# Side-chain substitutions in a minibinder against NrdR

The surface covered by this binder lies mostly on helices of NrdR, a transcriptional repressor from Heliobacterium modesticaldum. It combines aliphatic and aromatic side chains with lysines, arginines and stretches of loop. The binder is an 86-residue minibinder with three helices. All structures and binding effects described here are model predictions, and experiments might show something different.

Target sequence: MRCCYCGHGESKVLETRSAEEGRVIRRRRECMECNRRFTTLERIEETPLIVRKKGGSLEAFDRNKLLSGLLKACEKRPIPLDRLEELVTTVERDLRSQYDREVPSREIGEMLMARLRNIDEVAYVRFASVYRQFTDVGRFLEELEGLLKRKT

Starting binder sequence: GSPADLAEYRRLRRIAKRLFDAMMRTKRAMLRTVRGNEGLDEPIELSEFIAMEERNPGATKTFEAIFDQLIEVQIQIMEAEARLAQ

Each candidate is made from, and compared with, the parent sequence, meaning the best design up to that point. Target residues are identified as such, and all others belong to the binder.

## F49T+E64F

F49, in helix 2, rests on target A73 and V130, while E64, in helix 3, forms salt bridges with target K76 and R126. Predicted affinity following F49T+E64F turns out higher, and both substitutions are carried forward.

T49 lies against target V130 and Y131, and F64 against target K72, R126 and V130. K27 also gains hydrogen bonds to the target backbone. The new ring may offset the lost salt bridges by covering the hydrocarbon parts of basic side chains, but neither substitution can be credited alone.

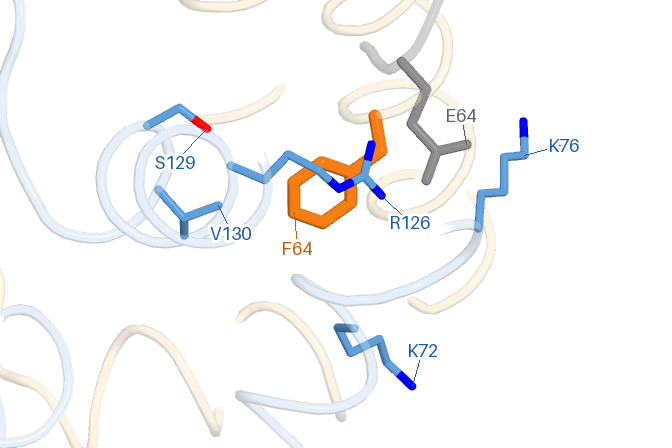
E64F beside target K72, K76, R126 and V130, with the old side chain in gray, the new one in orange and target residues in blue. Dashes in these pictures mark polar contacts in a single prediction; the text goes by what most predictions agree on, which may be fewer bonds.

## F20Y+F64L

F20, in helix 1, contacts target F134 through V137 and F140, and F64 contacts target K72, R126 and V130. In comparison to the parent sequence, the binder carrying F20Y+F64L shows a predicted loss of affinity, and the pair is dropped.

Y20 no longer packs against target F134 or T135, and L64 reaches only target R126. Reduced packing at either site could be responsible.

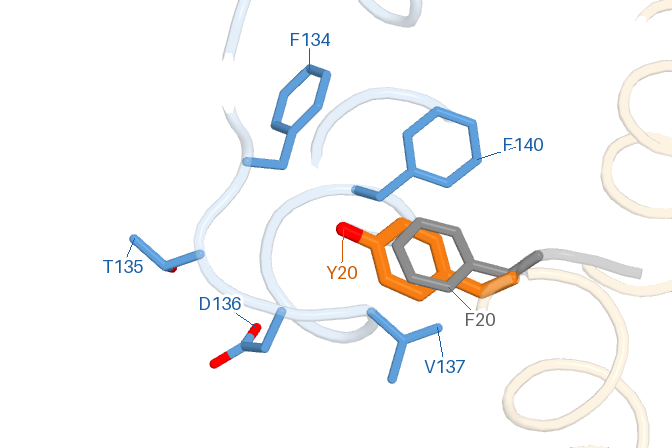
F20Y beside target F134, T135, D136, V137 and F140.

## F63Q

F63, in helix 3, lies over target S129 and V130. Judged against the parent sequence, the F63Q variant's modelled hold on the target is looser, so phenylalanine stays.

Glutamine only grazes these residues, and K27 loses its hydrogen bond to the backbone of target V130. This position probably needs a side chain large enough to maintain close contact.

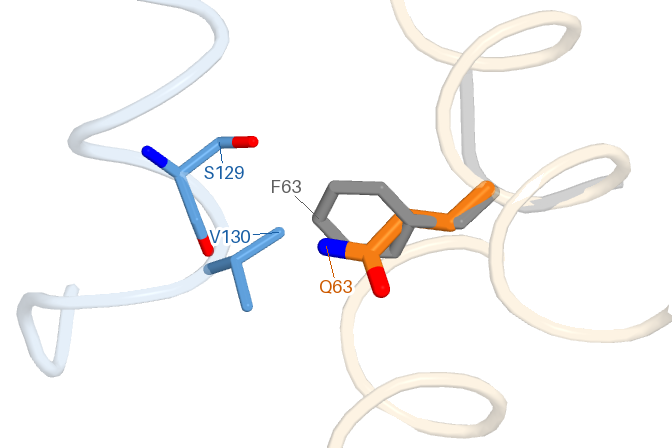
F63Q beside target S129 and V130.

## T60D

T60, in helix 3, makes marginal contact with target K72. Computed affinity following T60D turns out lower, and the substitution is discarded.

D60 remains at the margin despite its complementary charge. E53 gains a salt bridge to target K72, but K27 loses its hydrogen bond to target V130 and L46 loses contact with target I108. The cost may therefore be indirect.

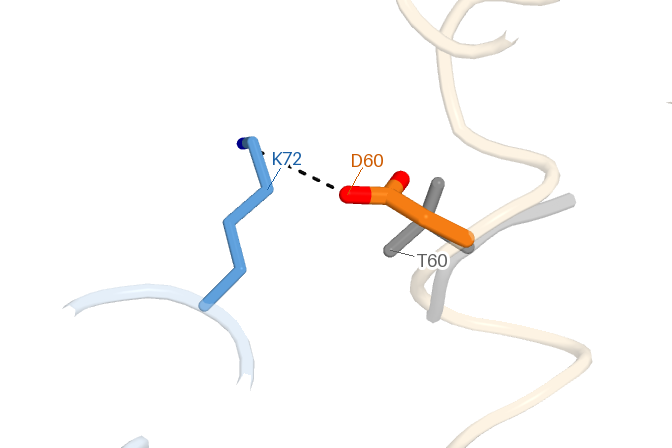
T60D beside target K72.

## E53L

E53, in helix 2, rests against target K72. Compared with the parent sequence, the binder carrying E53L shows a large gain in predicted affinity and becomes the new parent sequence.

Leucine keeps that contact and adds target V130. Nearby, T49 reaches target F127 and M52 reaches target V130, although D68 loses a salt bridge to target K76. The site appears to be largely hydrophobic despite the lysine, and leucine can fill it without the cost of stripping water from a carboxylate.

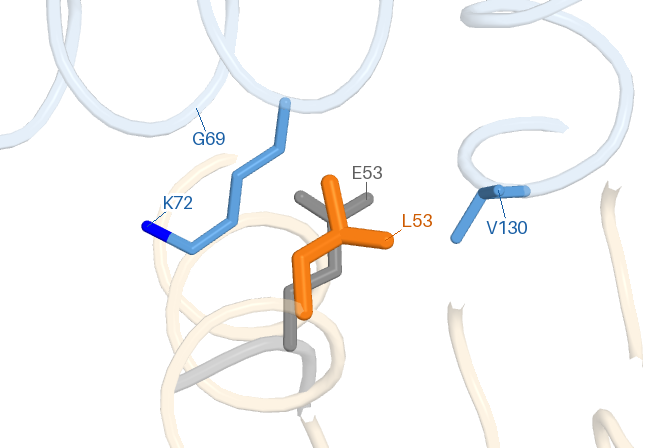
E53L beside target G69, K72 and V130.

## K27Q+L46K

K27, in helix 1, donates hydrogen bonds to the backbone of target S129, V130 and R132. L46, in helix 2, sits among target L66, I108, G109, F127 and Y131. The K27Q+L46K variant's predicted hold is far looser than that of the parent sequence, and neither substitution is kept.

The binder cannot be placed reliably, so its new contacts are unknown. Putting a charge in a hydrophobic pocket and shortening a hydrogen-bond donor are both plausible causes, which this candidate cannot separate.

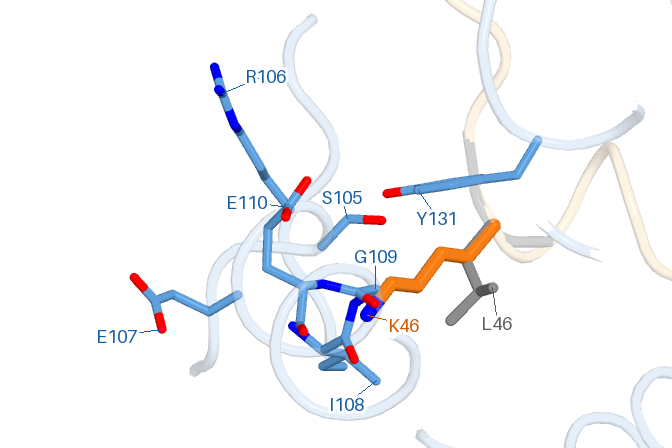
L46K, with the variant laid onto the earlier design's pose, beside target S105, I108, G109 and Y131.

## I75F

I75, in helix 3, leans on target L148. Predicted affinity following I75F is essentially unchanged, and isoleucine is retained.

The ring only brushes target L148, suggesting that the extra bulk finds no additional surface to cover.

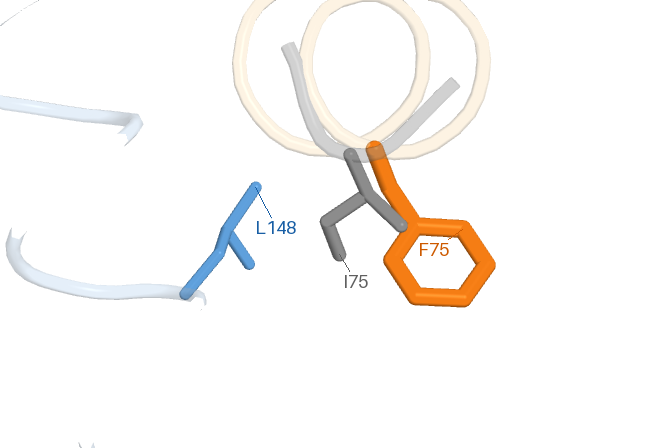
I75F beside target L148.

## T49G

T49 contacts target F127, V130 and Y131. Relative to the parent sequence, the binder carrying T49G shows a loss of computed affinity and is set aside.

Glycine keeps only a faint contact with target V130, and the hydrogen bonds from E45 to target S105 and from S47 to target K53 disappear. Removing the side chain probably leaves a gap, and glycine may also destabilize helix 2.

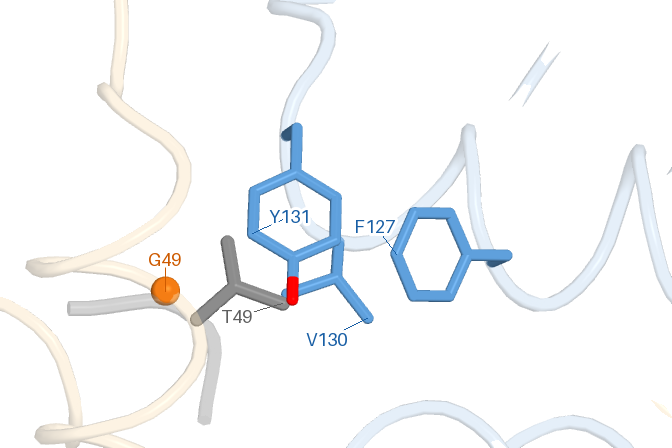
T49G beside target F127, V130 and Y131.

## F67V

F67, in helix 3, spans target V125, R126, S129, F140 and L144. Judged against the parent sequence, the F67V variant's modelled hold is firmer, and the substitution is carried forward.

Valine touches only target V125 and R126, but I71, a helical turn away, now packs against target V122 and V125. The smaller residue may let the helix settle more comfortably. A side chain that touches many neighbours is not necessarily the best fit among them.

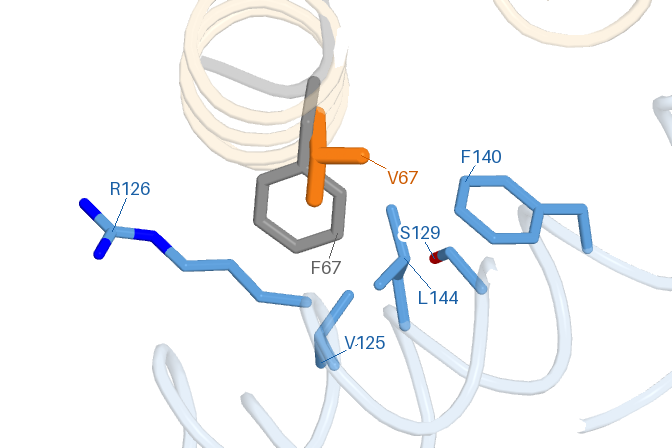
F67V beside target V125, R126, S129, F140 and L144.

## I50L+F63R

I50, in helix 2, contacts target K65 and L66, and F63 covers target S129 and V130. Predicted affinity following I50L+F63R turns out about the same, so the parent sequence stands.

L50 adds target F127, while R63 preserves the ring's contacts and hydrogen-bonds to target S129. Arginine may be long enough to supply packing that glutamine could not, although opposing effects within the pair remain possible.

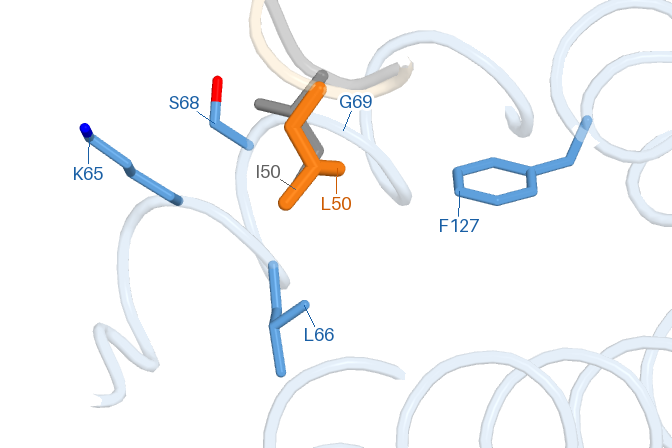
I50L beside target K65, L66 and F127.

## I50L+L53F

I50 lies against target K65 and L66, and L53 against target K72. In comparison to the parent sequence, the binder carrying I50L+L53F shows no clear change in predicted affinity and is not adopted.

L50 again adds target F127, and F53 extends across target G69, K72, F127 and V130. Leucine at position 53 may already provide most of the benefit available from a nonpolar residue.

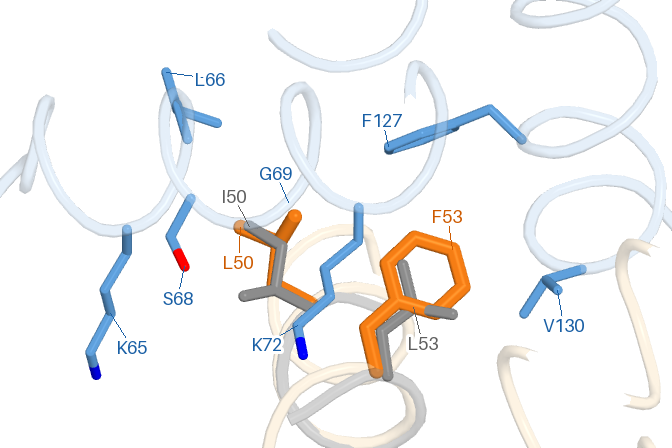
I50L+L53F beside target K65, L66, G69, K72, F127 and V130.

## T49V+L53F

T49 meets target F127, V130 and Y131, while L53 meets target K72. The T49V+L53F variant's computed hold is neither appreciably firmer nor looser, and the parent sequence is retained.

Valine reproduces threonine's contacts, and F53 adds target F127 and V130. Since valine and threonine have similar branched shapes, shape probably matters more than the hydroxyl at position 49.

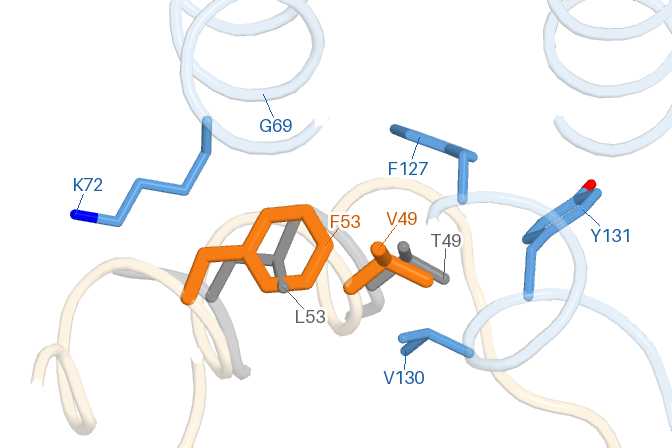
T49V+L53F beside target K72, F127, V130 and Y131.

## L46Y

L46 occupies the pocket formed by target L66, I108, G109, F127 and Y131. Modelled affinity following L46Y is effectively unchanged, and leucine stays.

Tyrosine exchanges contacts with target G109 and F127 for target S105 and L112, while S47 shifts its hydrogen bond from target K53 to target E59. The pocket seems able to accommodate a larger uncharged residue.

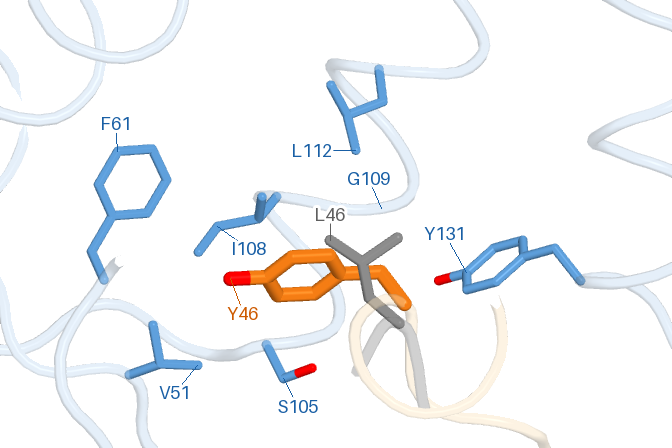
L46Y beside target S105, I108, G109, L112 and Y131.

## E45D+E54K

E45, in the loop before helix 2, touches target K53 and hydrogen-bonds to target S105 and the backbone of target K54. The binder's E54 hydrogen-bonds to target S68. Compared with the parent sequence, E45D+E54K shows no real change in expected affinity and is not carried forward.

The shorter D45 loses its hydrogen bonds, and the new lysine simply rests on target S68. Either these bonds contribute little, or new packing by L53 and F64 compensates.

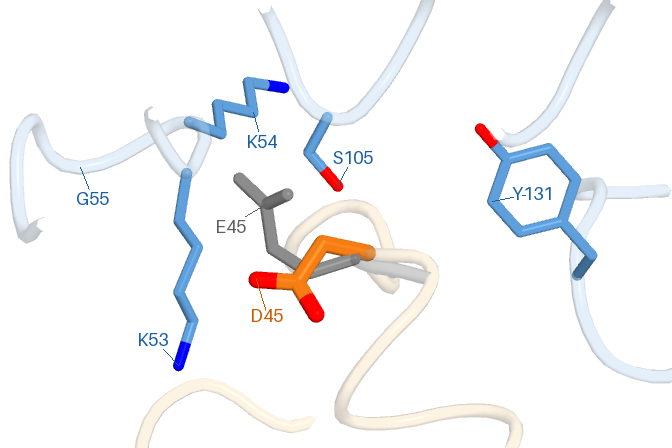
E45D beside target K53, K54, S105 and Y131.

## K27R

K27 hydrogen-bonds to target Q133 and the backbone of target S129, V130 and R132. Judged against the parent sequence, the K27R variant's predicted hold is about as firm, so lysine remains.

Arginine gives up the bond to target Q133 but preserves those to the backbone. Either long, positively charged donor apparently suits these carbonyl groups.

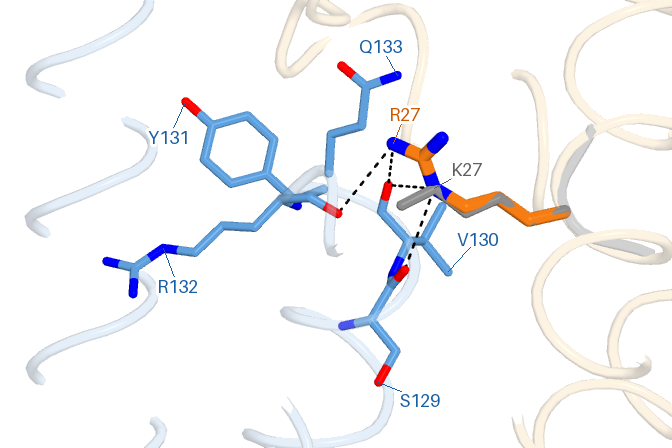
K27R beside target S129, V130, R132 and Q133.

## L70P

L70, in helix 3, rests on target F140. Computed affinity following L70P turns out much the same, and leucine is kept.

Proline still touches target F140, while I71 loses target L144. Proline usually disrupts helices, and the contacts do not explain why no penalty appears, so this tolerance deserves caution.

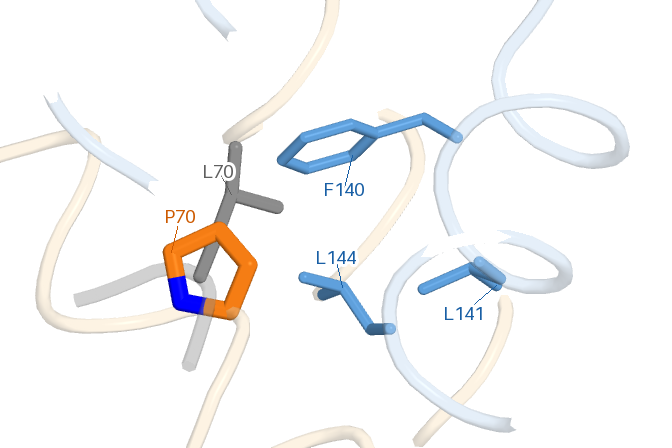
L70P beside target F140, L141 and L144.

## F64H

In the current parent sequence, F64 contacts target A73 and R126. The binder carrying F64H shows no appreciable change in predicted affinity, and phenylalanine stays.

Histidine keeps the same partners, suggesting that a flat ring suits this site even when it is more polar.

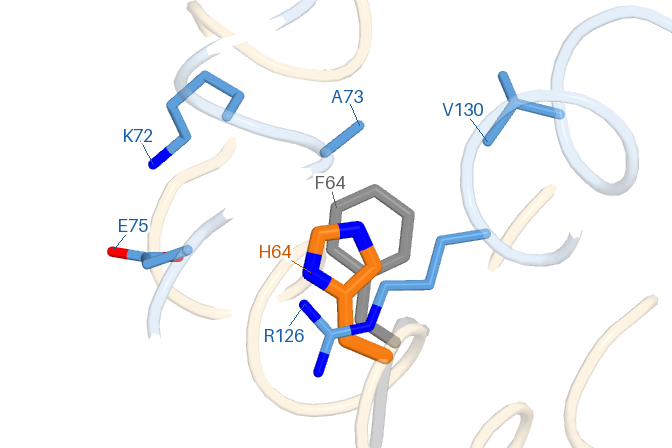
F64H beside target K72, A73, R126 and V130.

## L40F

L40, in the loop after helix 1, hydrogen-bonds through its backbone to target Q133. The L40F variant's modelled hold is comparable to that of the parent sequence, which is retained.

The bond persists, as is reasonable for an interaction that does not involve the substituted side chain.

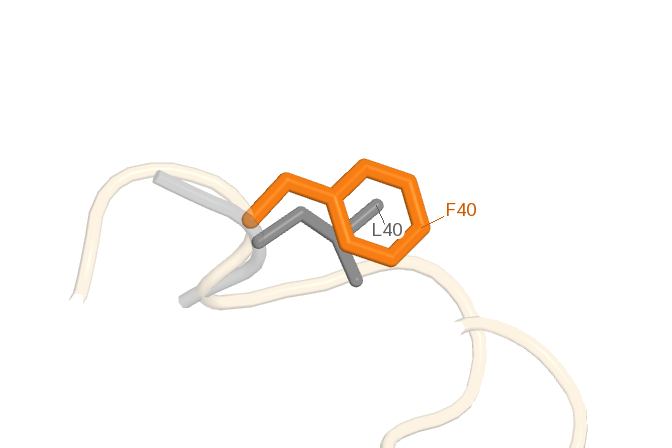
L40F, with no target residue close enough to be drawn.

## F20Y

F20 lies along target F134 through V137 and F140. Predicted affinity following F20Y alone turns out essentially unchanged, and the substitution is not adopted.

Tyrosine trades packing on target F134 and T135 for a hydrogen bond to the backbone of target F134. This points to F64L as the likelier cause of the loss with F20Y+F64L, although the parent sequences differ.

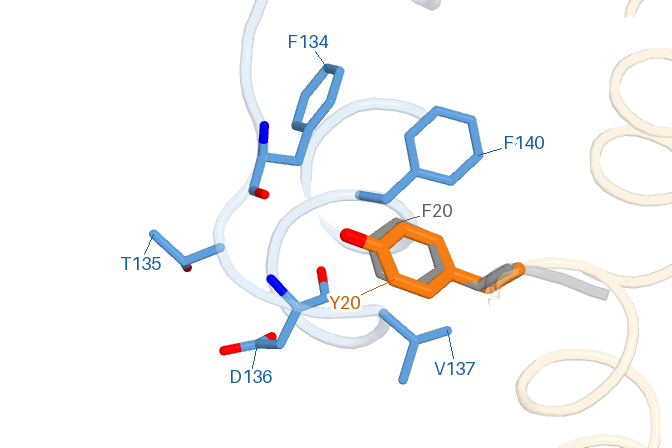
F20Y beside target F134, T135, D136, V137 and F140.

## The design carrying F49T+E53L+E64F+F67V

The best design overall is the F67V candidate, which also inherits F49T+E64F and E53L. It is predicted to bind far better than the starting design, and its interface is modelled with confidence.

Final binder sequence: GSPADLAEYRRLRRIAKRLFDAMMRTKRAMLRTVRGNEGLDEPIELSETIAMLERNPGATKTFFAIVDQLIEVQIQIMEAEARLAQ

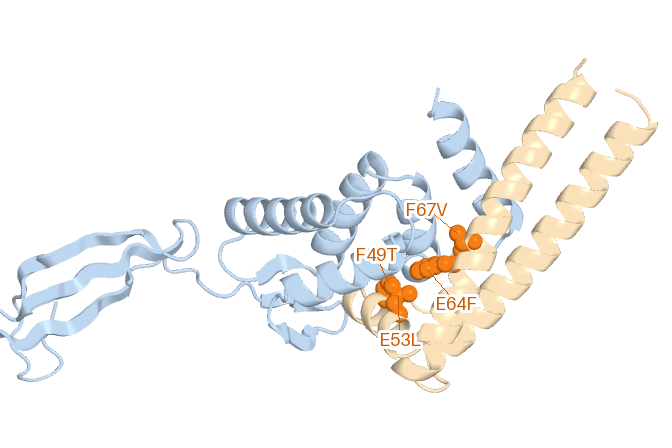
The whole final complex, with the target in pale blue, the binder in pale orange and side chains that differ from the start as orange spheres.

## What the predictions favor against NrdR

The predictions favor uncharged packing by helix 2 around target L66, K72, F127, V130 and Y131. The clearest preference is for a hydrophobic residue at position 53, where leucine suffices. Position 49 suits a small branched side chain, and position 46 accepts leucine or tyrosine.

On helix 3, they favor valine over phenylalanine at position 67, a side chain large enough to cover target S129 and V130 at 63, and probably a flat ring against target R126 at 64. On helix 1, the modelled interface rests on an aromatic residue at position 20, beside target V137 and F140, and on lysine or arginine at 27 to engage the target backbone.

The predictions argue against glycine at 49, glutamate at 53, aspartate at 60 and glutamine at 63, and strongly against combining glutamine at 27 with lysine at 46. A nearby target lysine is not sufficient reason to place an acidic residue, and larger rings at 40, 46, 53 or 75 bring no evident gain in predicted affinity.